Redesigning a nanobody against a Mesorhizobium M41 peptidase domain

The starting design is a 118-residue nanobody that lays its third binding loop, CDR3, along a strand of its target and against the neighbouring helices. The target is a peptidase M41 domain-containing protein from an unclassified Mesorhizobium, possibly just one domain of it. All structures and binding outcomes here are computed, not measured.

Target sequence: MMQPDIATSNGATSDAPAIERVLRSLARKAGGMTGADISEVVQNARRMARRQKRAVTYDDIESLLTGTKQPRSMPLLNRMAVHEAGHAIARLYFQLGPIIEITIEARDGGYVLGAFSQDEQTEELLTVFLIAHLAGRAAEEEILGSATSNSGGSEQSDLALATSLALDMETVLGFSRKWPLLYRKPTSGVAILGTDLELAQRVHARLASAHKAARDIVRKQKTALQFLANILLAEETLEGPDLDAVVEQVRHKMVDLPARR

Starting nanobody: EVQLVESGGGVVQPGRSLRLSCAASGFTLSDYDMHWVRQAPGKGLEWIGNIHDDGTTKYNPSLKSLVTISRDDSTNTLYLQMNSLRAEDTAIYYCARVDRQLRILLYWGKGTLVTVSS

In silico complex, binder last:
Amino acid sequence: MMQPDIATSNGATSDAPAIERVLRSLARKAGGMTGADISEVVQNARRMARRQKRAVTYDDIESLLTGTKQPRSMPLLNRMAVHEAGHAIARLYFQLGPIIEITIEARDGGYVLGAFSQDEQTEELLTVFLIAHLAGRAAEEEILGSATSNSGGSEQSDLALATSLALDMETVLGFSRKWPLLYRKPTSGVAILGTDLELAQRVHARLASAHKAARDIVRKQKTALQFLANILLAEETLEGPDLDAVVEQVRHKMVDLPARR
Amino acid sequence: EVQLVESGGGVVQPGRSLRLSCAASGFTLSDYDMHWVRQAPGKGLEWIGNIHDDGTTKYNPSLKSLVTISRDDSTNTLYLQMNSLRAEDTAIYYCARVDRQLRILLYWGKGTLVTVSS
């Protein structure tokens, strides 16, 4: 009955013809779909637009109808939410400054971004960042019983960033136990680890130690982590005042935290 | 050397608009996600929004209708347009660049003070 259009003007005509034109155009592209199928597409388009903090568009719905964009499955989204909640829990545990954004809908699957203004980057602090990088994998392992490739793959992945940081700690930042005064920046980046096996062993030792610490934190903080993961699964991106409110609730569920200052 | 220098702050009457600038040097602005953050007296940091390397923007929902982030790649300058300013917008405003390895806003300017006073 309704023949909507994309919202045109709000002055002279009712919304029914505008909405009806849009729905009719989408129905032509949806050939063979039920009303329930179309409703699901609309809900997926709304979720995608909400992730990007924008209004849903005709192109969003058209892309889903034509199969050029696919929503992720609930099991995958849950794993991603647990993964990013692990990162966030580690950052809160170590008081690494305010969290600015948590998302599971970024190009690389997800991330946690913090703000940090401390001037000193001691070995201890950088080791905490190694722990934070590995906390997503640790969360998958402790909460879901397995890890996936979520922490690896791209050069911007958790494993890549953690490996690069640990390599810098051994080669250019002055934290090598064996060669603390030696500056030896590899021109090949992490590829040096394929030819310098002693360096690779030391880099991996840093990562293994940080991973063990990350698993311990995640295990202790399971309740708070699951709470955050459930909210993140529903919202897919947390930022601004909504994030701040959620973080306060998360902190109240965490155990053995130092006094907040 | 990465440097960020904010400018354009000052005293402004409620209801007016103000555009802040952030001059970047030591890197190409459009290669990084860039952020605006503010800190009101006695308060914590408040995220305003960002602009991605592809030009897409995101904003704090409570500020979304009042601010616009843009950049000029030819001058390597980031902008924050603020409209309908209120006393609660009094703050030091910072631009910040992400450090991808640590996943933090690591590189900050010294900030520019905006005072909204009737």

Numbering runs sequentially along each chain, with no antibody scheme. In CDR3, Arg103 and Leu105 pair their backbones with target Gly114, Arg103 forms a salt bridge with target Asp158, and Leu102 and Ile104 rest against target Phe129. From CDR2, Asp53 and Lys58 make salt bridges to target Arg107 and Glu101, respectively. Each variant is built on the best design so far, the incumbent, and compared with it.

Together, His52Tyr in CDR2 and Arg100Tyr and Ile104Ser in CDR3 are predicted to improve binding. Both tyrosines, like their predecessors, only graze the target. Position 104 gives up packing against target Gly114, Phe116 and Phe129 for a hydrogen bond to target Arg91. A small hydroxyl may suit that charged neighbour better than a hydrocarbon does, though no mutation can be credited alone. All three carry forward.

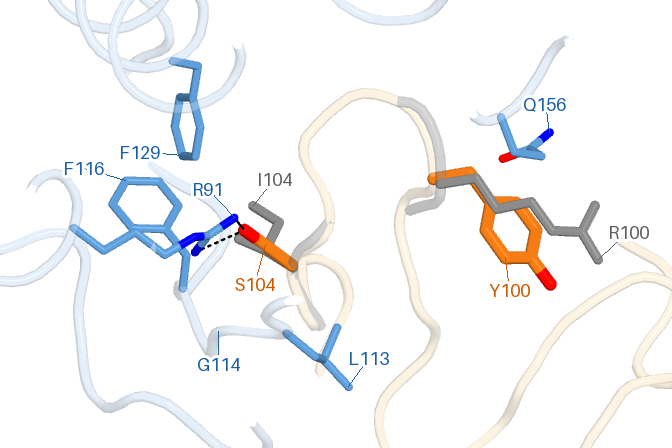
Ile104Ser and Arg100Tyr, with old side chains in gray, new ones in orange, and target residues including Arg91, Phe116 and Gln156 in blue. These views use one predicted model apiece and draw its polar contacts as dashes; the text counts only contacts that most of the models share.

With Lys58Leu and Tyr107Phe, modelled affinity appears far lower than the incumbent's. Leucine cannot keep the lysine's salt bridges to target Glu101 and Glu239, and CDR3 position 107, stripped of its hydroxyl, loses its contact with target Gln118. The hydrogen bond from framework Trp108 to the target backbone also disappears. Either loss of polarity could be responsible, and neither mutation is kept.

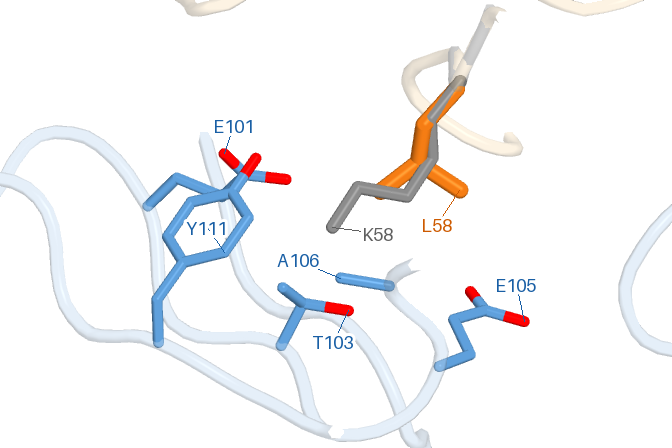
Lys58Leu near target Glu101, Thr103 and Tyr111, with the old binder laid onto the new pose.

Our model suggests that Arg103Asn with Ser104Val hinders recognition of the target. The short, neutral asparagine finds the backbone of target Val112 but loses the Asp158 salt bridge and the pairing with Gly114. Valine restores the greasy contacts of the original isoleucine at the cost of the bond to target Arg91. That packing apparently cannot repay the lost polar contacts, so the incumbent stays.

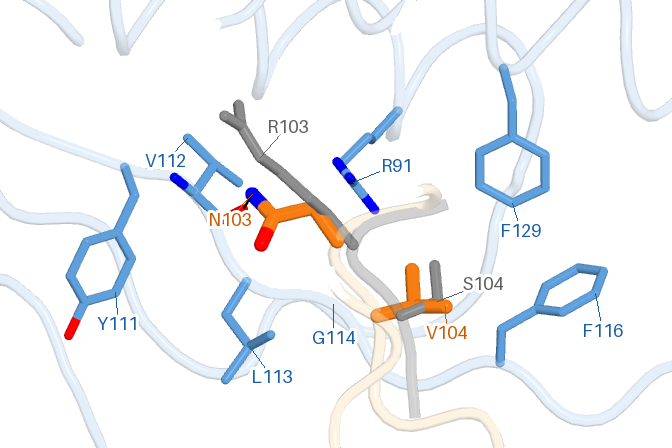
Arg103Asn and Ser104Val beside target Arg91, Val112, Gly114 and Phe116.

When introduced into this binder, Leu102Trp, Arg103Lys and Ser104Trp severely impair predicted binding. The nanobody can no longer be placed reliably, so its new contacts are unknown. Two tryptophans may overcrowd the space around target Arg91 and Phe129, while lysine keeps arginine's charge without its broad, hydrogen-bonding tip.

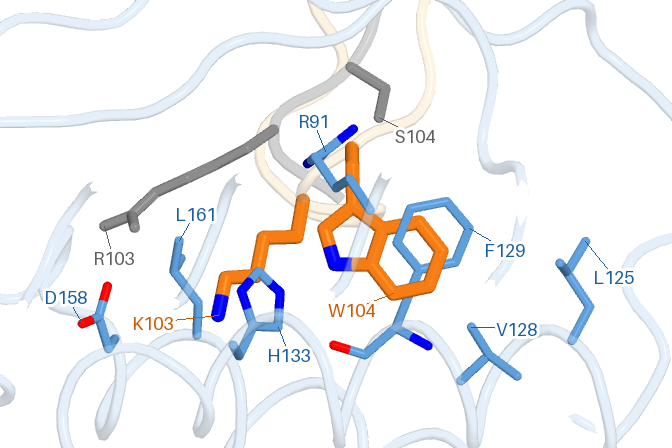
Arg103Lys and Ser104Trp laid onto the earlier pose, among target Arg91, Phe129 and Asp158.

With Val98Trp, Leu102Glu and Arg103Trp in CDR3, computed affinity falls steeply, and no convincing complex emerges. Val98 only brushes target Leu113 in the incumbent, so it has little contact to lose. The other mutations put a charge where leucine meets target Phe129 and remove the partner of target Asp158, both plausible costs.

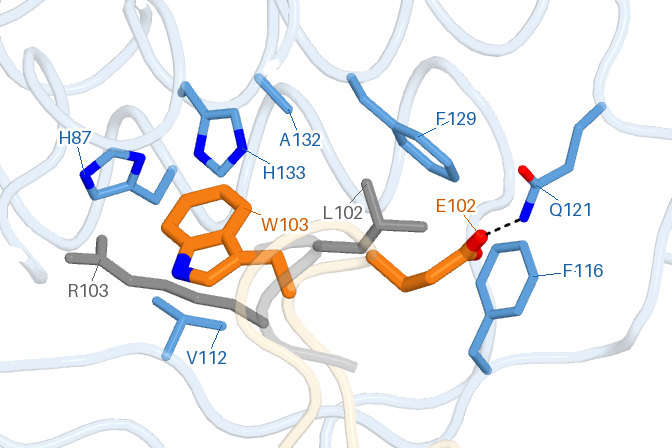
Arg103Trp and Leu102Glu with target Phe116, Phe129 and His133.

Asp54Glu with Leu106Gly improves predicted binding. The longer CDR2 acid just reaches target Arg47, while glycine surrenders most of the leucine's contact with target Phe116. Binder Leu102 now meets that ring, and Val98 settles against target Leu113, although Arg103 and Leu105 each lose some packing. Glycine's flexibility may let CDR3 seat itself more comfortably. Both mutations join the incumbent.

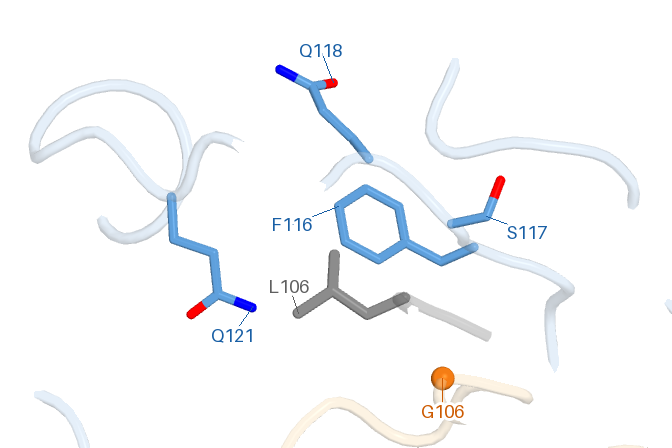
Leu106Gly beside target Phe116, Ser117, Gln118 and Gln121.

The variant carrying Asp31Arg and Leu102Asn seems, by prediction, to have far lower affinity than the incumbent. Position 31, in CDR1, makes no lasting contact in either form. Asn102 still touches target Arg91 and Phe129 but lets go of Phe116, and the binder shifts, breaking its links from Tyr52 to target Tyr111 and from Lys58 to target Glu239. Poorer coverage of the aromatic patch is one possible cause.

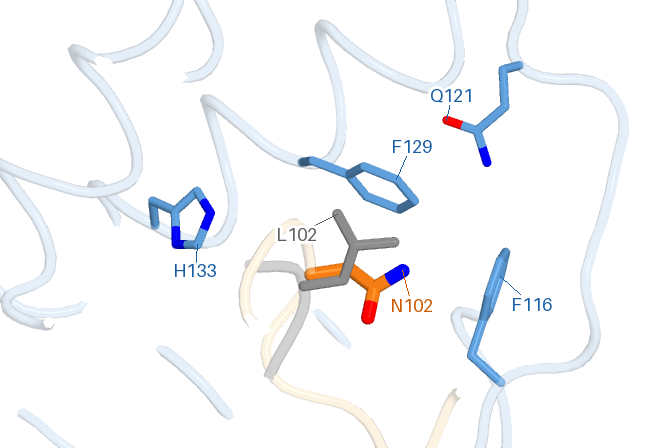
Leu102Asn among target Phe116, Gln121, Phe129 and His133.

The model suggests that Ser30Gly, Ser104Ile and Gly106Arg together greatly hinder recognition. CDR1 position 30 stays off the interface. Ile104 again exchanges the bond to target Arg91 for hydrophobic packing, and Arg106 leans on target Gln121. The Val98 and Leu102 contacts that arrived alongside Gly106 vanish, suggesting that larger side chains here unsettle the loop.

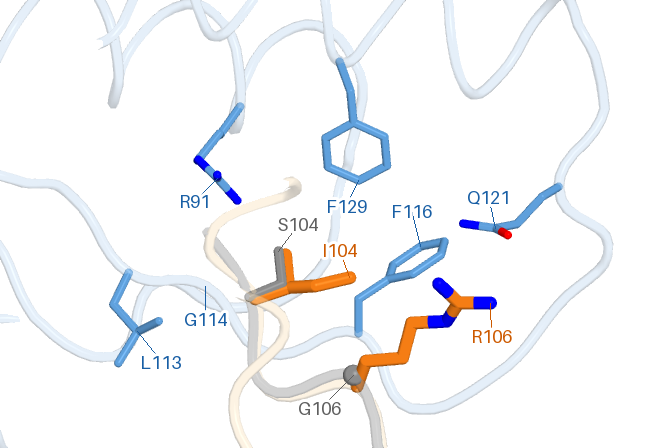
Ser104Ile and Gly106Arg with target Arg91, Phe116, Gln121 and Phe129.

Placed in the incumbent, Tyr52Trp, Tyr100Leu and Leu105Lys are expected to impair binding badly. The resulting pose is too uncertain to read. Tryptophan lacks the hydroxyl that Tyr52 can offer target Tyr111, and lysine brings a charge to where Leu105 lies against target Leu113. Both look costlier than replacing the lightly engaged Tyr100.

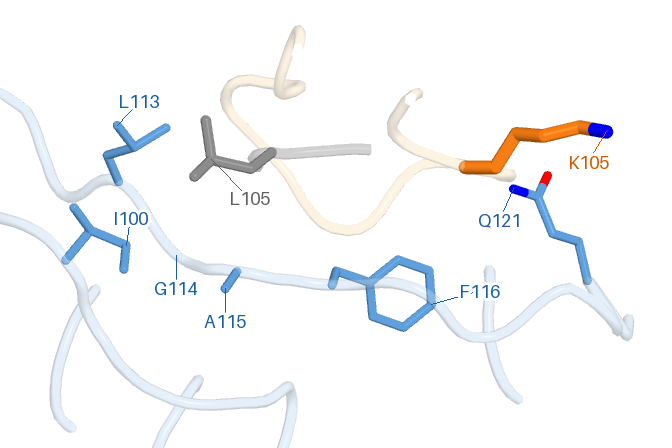
Leu105Lys laid onto the earlier pose, near target Ile100, Leu113 and Gly114.

With Gln101Leu, Leu102Asn and Ser104Asp introduced, predicted affinity drops sharply, leaving no dependable pose. In the incumbent, these positions touch target His133 and Leu165, the Phe116 and Phe129 rings, and Arg91. Aspartate might look a natural partner for that arginine, but burying a charge beside aromatic rings can be expensive. Its effect cannot be separated from the other two.

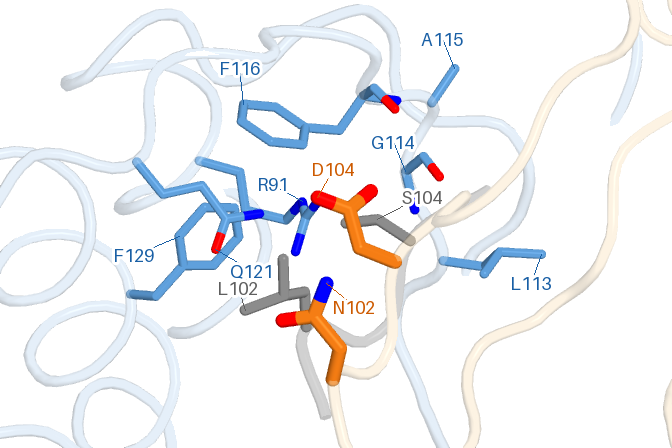
Ser104Asp and Leu102Asn laid onto the earlier pose, beside target Arg91, Phe116 and Phe129.

Leu102Phe with Leu105Ser greatly weakens modelled binding, and the binder finds no clear placement. Leu105 normally covers target Leu113 while its backbone pairs with target Gly114 and Phe116. Serine could make the same backbone bonds but offers little hydrophobic support, and a phenyl ring at 102 may fit poorly.

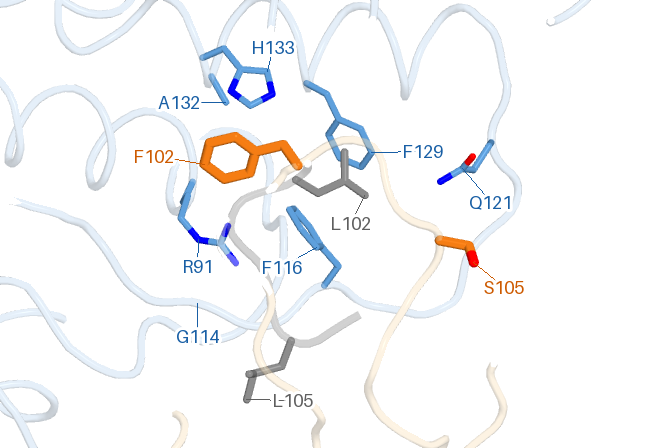
Leu102Phe and Leu105Ser with target Arg91, Gly114, Phe116 and Phe129.

For Ser30Gly with Leu105Ala, computed affinity appears far below the incumbent's. There is no trustworthy structure to inspect, but Ser30 has no stable target contact to lose, so suspicion falls on position 105. Alanine is probably too short to cover target Leu113, although an indirect effect of glycine in CDR1 remains possible.

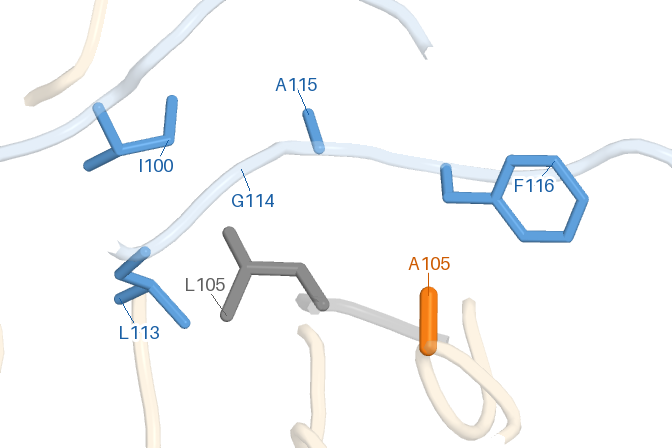
Leu105Ala laid onto the earlier pose, near target Ile100, Leu113 and Phe116.

Our model suggests that Lys58Asn with Ser104Tyr strongly hinders recognition, and it cannot settle on a bound arrangement. Asparagine removes the charge that pairs with target Glu101 and Glu239. Tyrosine puts a large ring where serine sits beside target Arg91, which may be more than the site can hold.

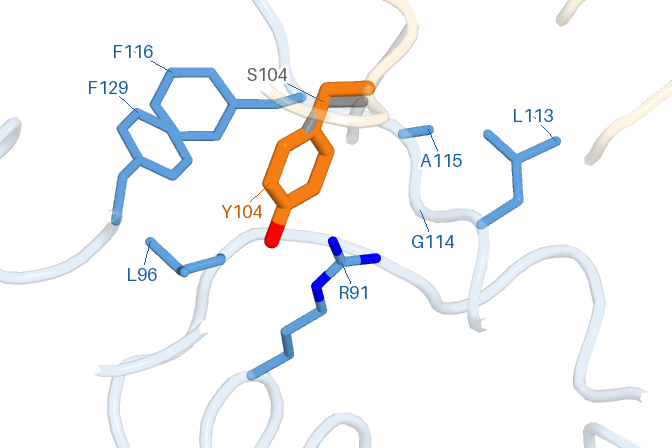
Ser104Tyr among target Arg91, Leu96, Phe116 and Phe129.

When introduced together, Glu54Ser and Gln101Tyr leave predicted binding about the same. Ser54 loses a faint contact with target Arg47. Tyr101 keeps the glutamine's contacts with target His133 and Leu165, adds packing against Phe129 and Leu173, and hydrogen-bonds to Asp168. The binder adopts a different pose, however, and the contacts do not explain why these additions bring no gain. The incumbent stays.

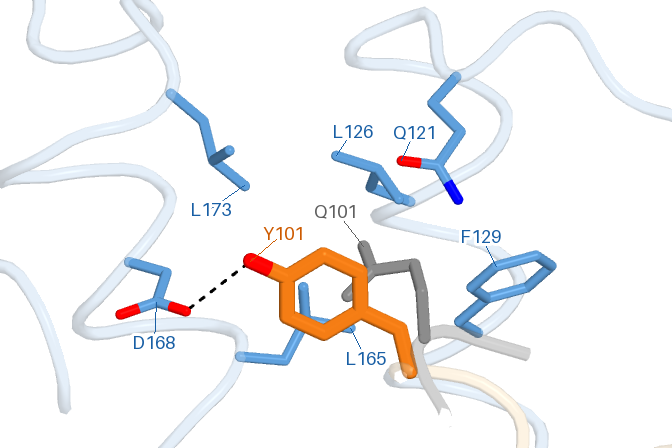
Gln101Tyr near target Phe129, Leu165, Asp168 and Leu173, with the old binder laid onto the new pose.

With Lys58His and Leu102His introduced, modelled affinity rises. His58 gives up the lysine's salt bridges and rests on target Thr103, so those bridges appear dispensable. His102 keeps the contacts with target Arg91 and Phe129 and trades Phe116 for Ser117, Gln118 and a hydrogen bond to Gln121. A compact polar ring may suit this border between aromatic and polar surfaces. The binder also shifts, bringing framework Val37 and Leu45 onto target Ile100, though Glu46 ends up near the like-charged target Glu239. Both histidines carry forward and share the credit.

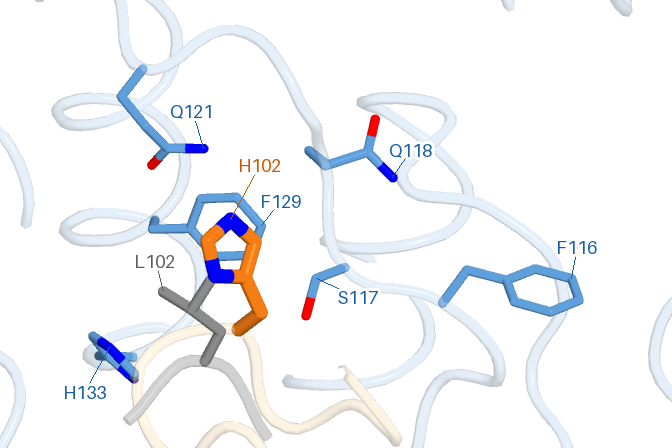
Leu102His with target Ser117, Gln118, Gln121 and Phe129.

Combining Asp53Leu, Arg103Ser and Gly106Ser is predicted to weaken binding drastically, with no reliable pose. The variant removes the charges that pair Asp53 with target Arg107 and Arg103 with target Asp158. Those losses probably matter more than adding a side chain at 106, which only skims target Ser117.

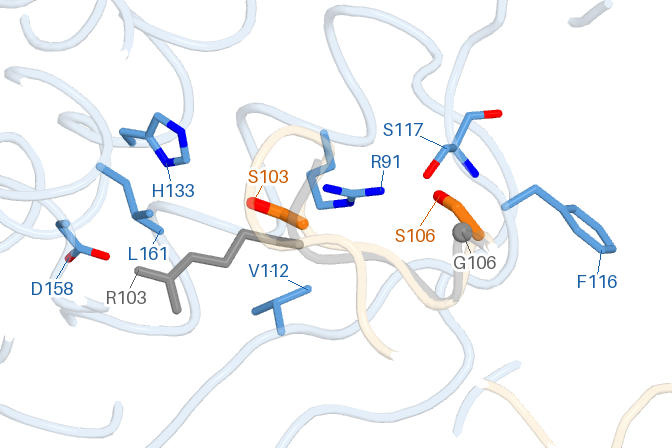
Arg103Ser and Gly106Ser laid onto the earlier pose, with target Ser117, Asp158 and Leu161.

With Gln101His, Ser104Ile and Leu105Asp, expected affinity seems far lower than the incumbent's, and the binding geometry is unresolved. Histidine may disturb the glutamine's hydrogen bonds to target His133 and Leu161, isoleucine has no hydroxyl for target Arg91, and aspartate is a poor match for target Leu113. None is kept.

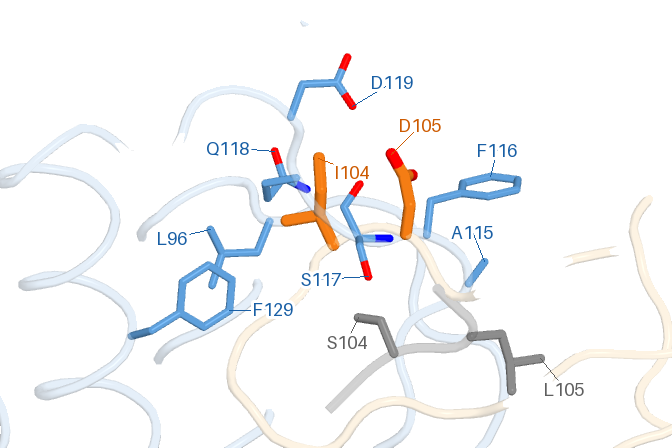
Ser104Ile and Leu105Asp laid onto the earlier pose, near target Ala115, Phe116 and Phe129.

The best design overall carries His52Tyr, Asp54Glu, Lys58His, Arg100Tyr, Leu102His, Ile104Ser and Leu106Gly. It is predicted to bind far better than the starting nanobody, with a confidently modelled interface.

Final nanobody: EVQLVESGGGVVQPGRSLRLSCAASGFTLSDYDMHWVRQAPGKGLEWIGNIYDEGTTHYNPSLKSLVTISRDDSTNTLYLQMNSLRAEDTAIYYCARVDYQHRSLGYWGKGTLVTVSS

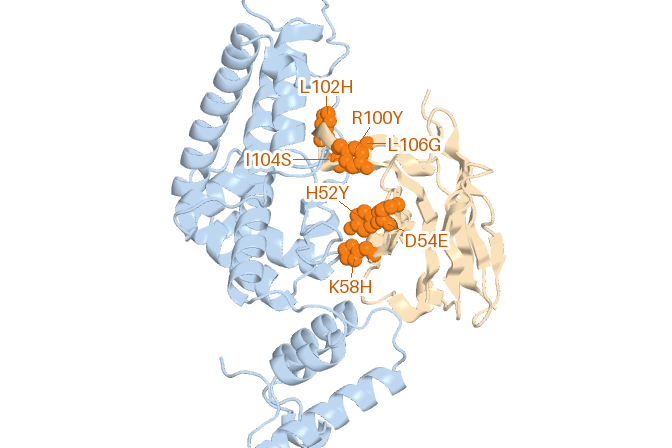
The whole final complex, with the target in pale blue, the binder in pale orange and the side chains that differ from the start as orange spheres.

The predictions favor a binder whose CDR3 backbone pairs with the target strand at Gly114, supported by arginine at 103 reaching target Asp158 and leucine at 105 covering target Leu113. Between them they favor a small, neutral hydrogen-bonding residue, serine, facing target Arg91. Position 102 does well with leucine, or with histidine, which spans target Phe129 and Gln121. Glycine suits 106, and 101 appears to tolerate tyrosine as well as glutamine. Around this core, binder Tyr52, Asp53 and Glu54 gather on target Arg107, His58 meets target Thr103, and hydrophobic framework residues cover target Ile100.

Because the mutations always come in groups, each preference is an inference. Within that limit, the predictions argue against replacing Arg103, shrinking or charging Leu105, putting bulk, hydrocarbon or an acid at 104, and using a larger ring, asparagine or glutamate at 102.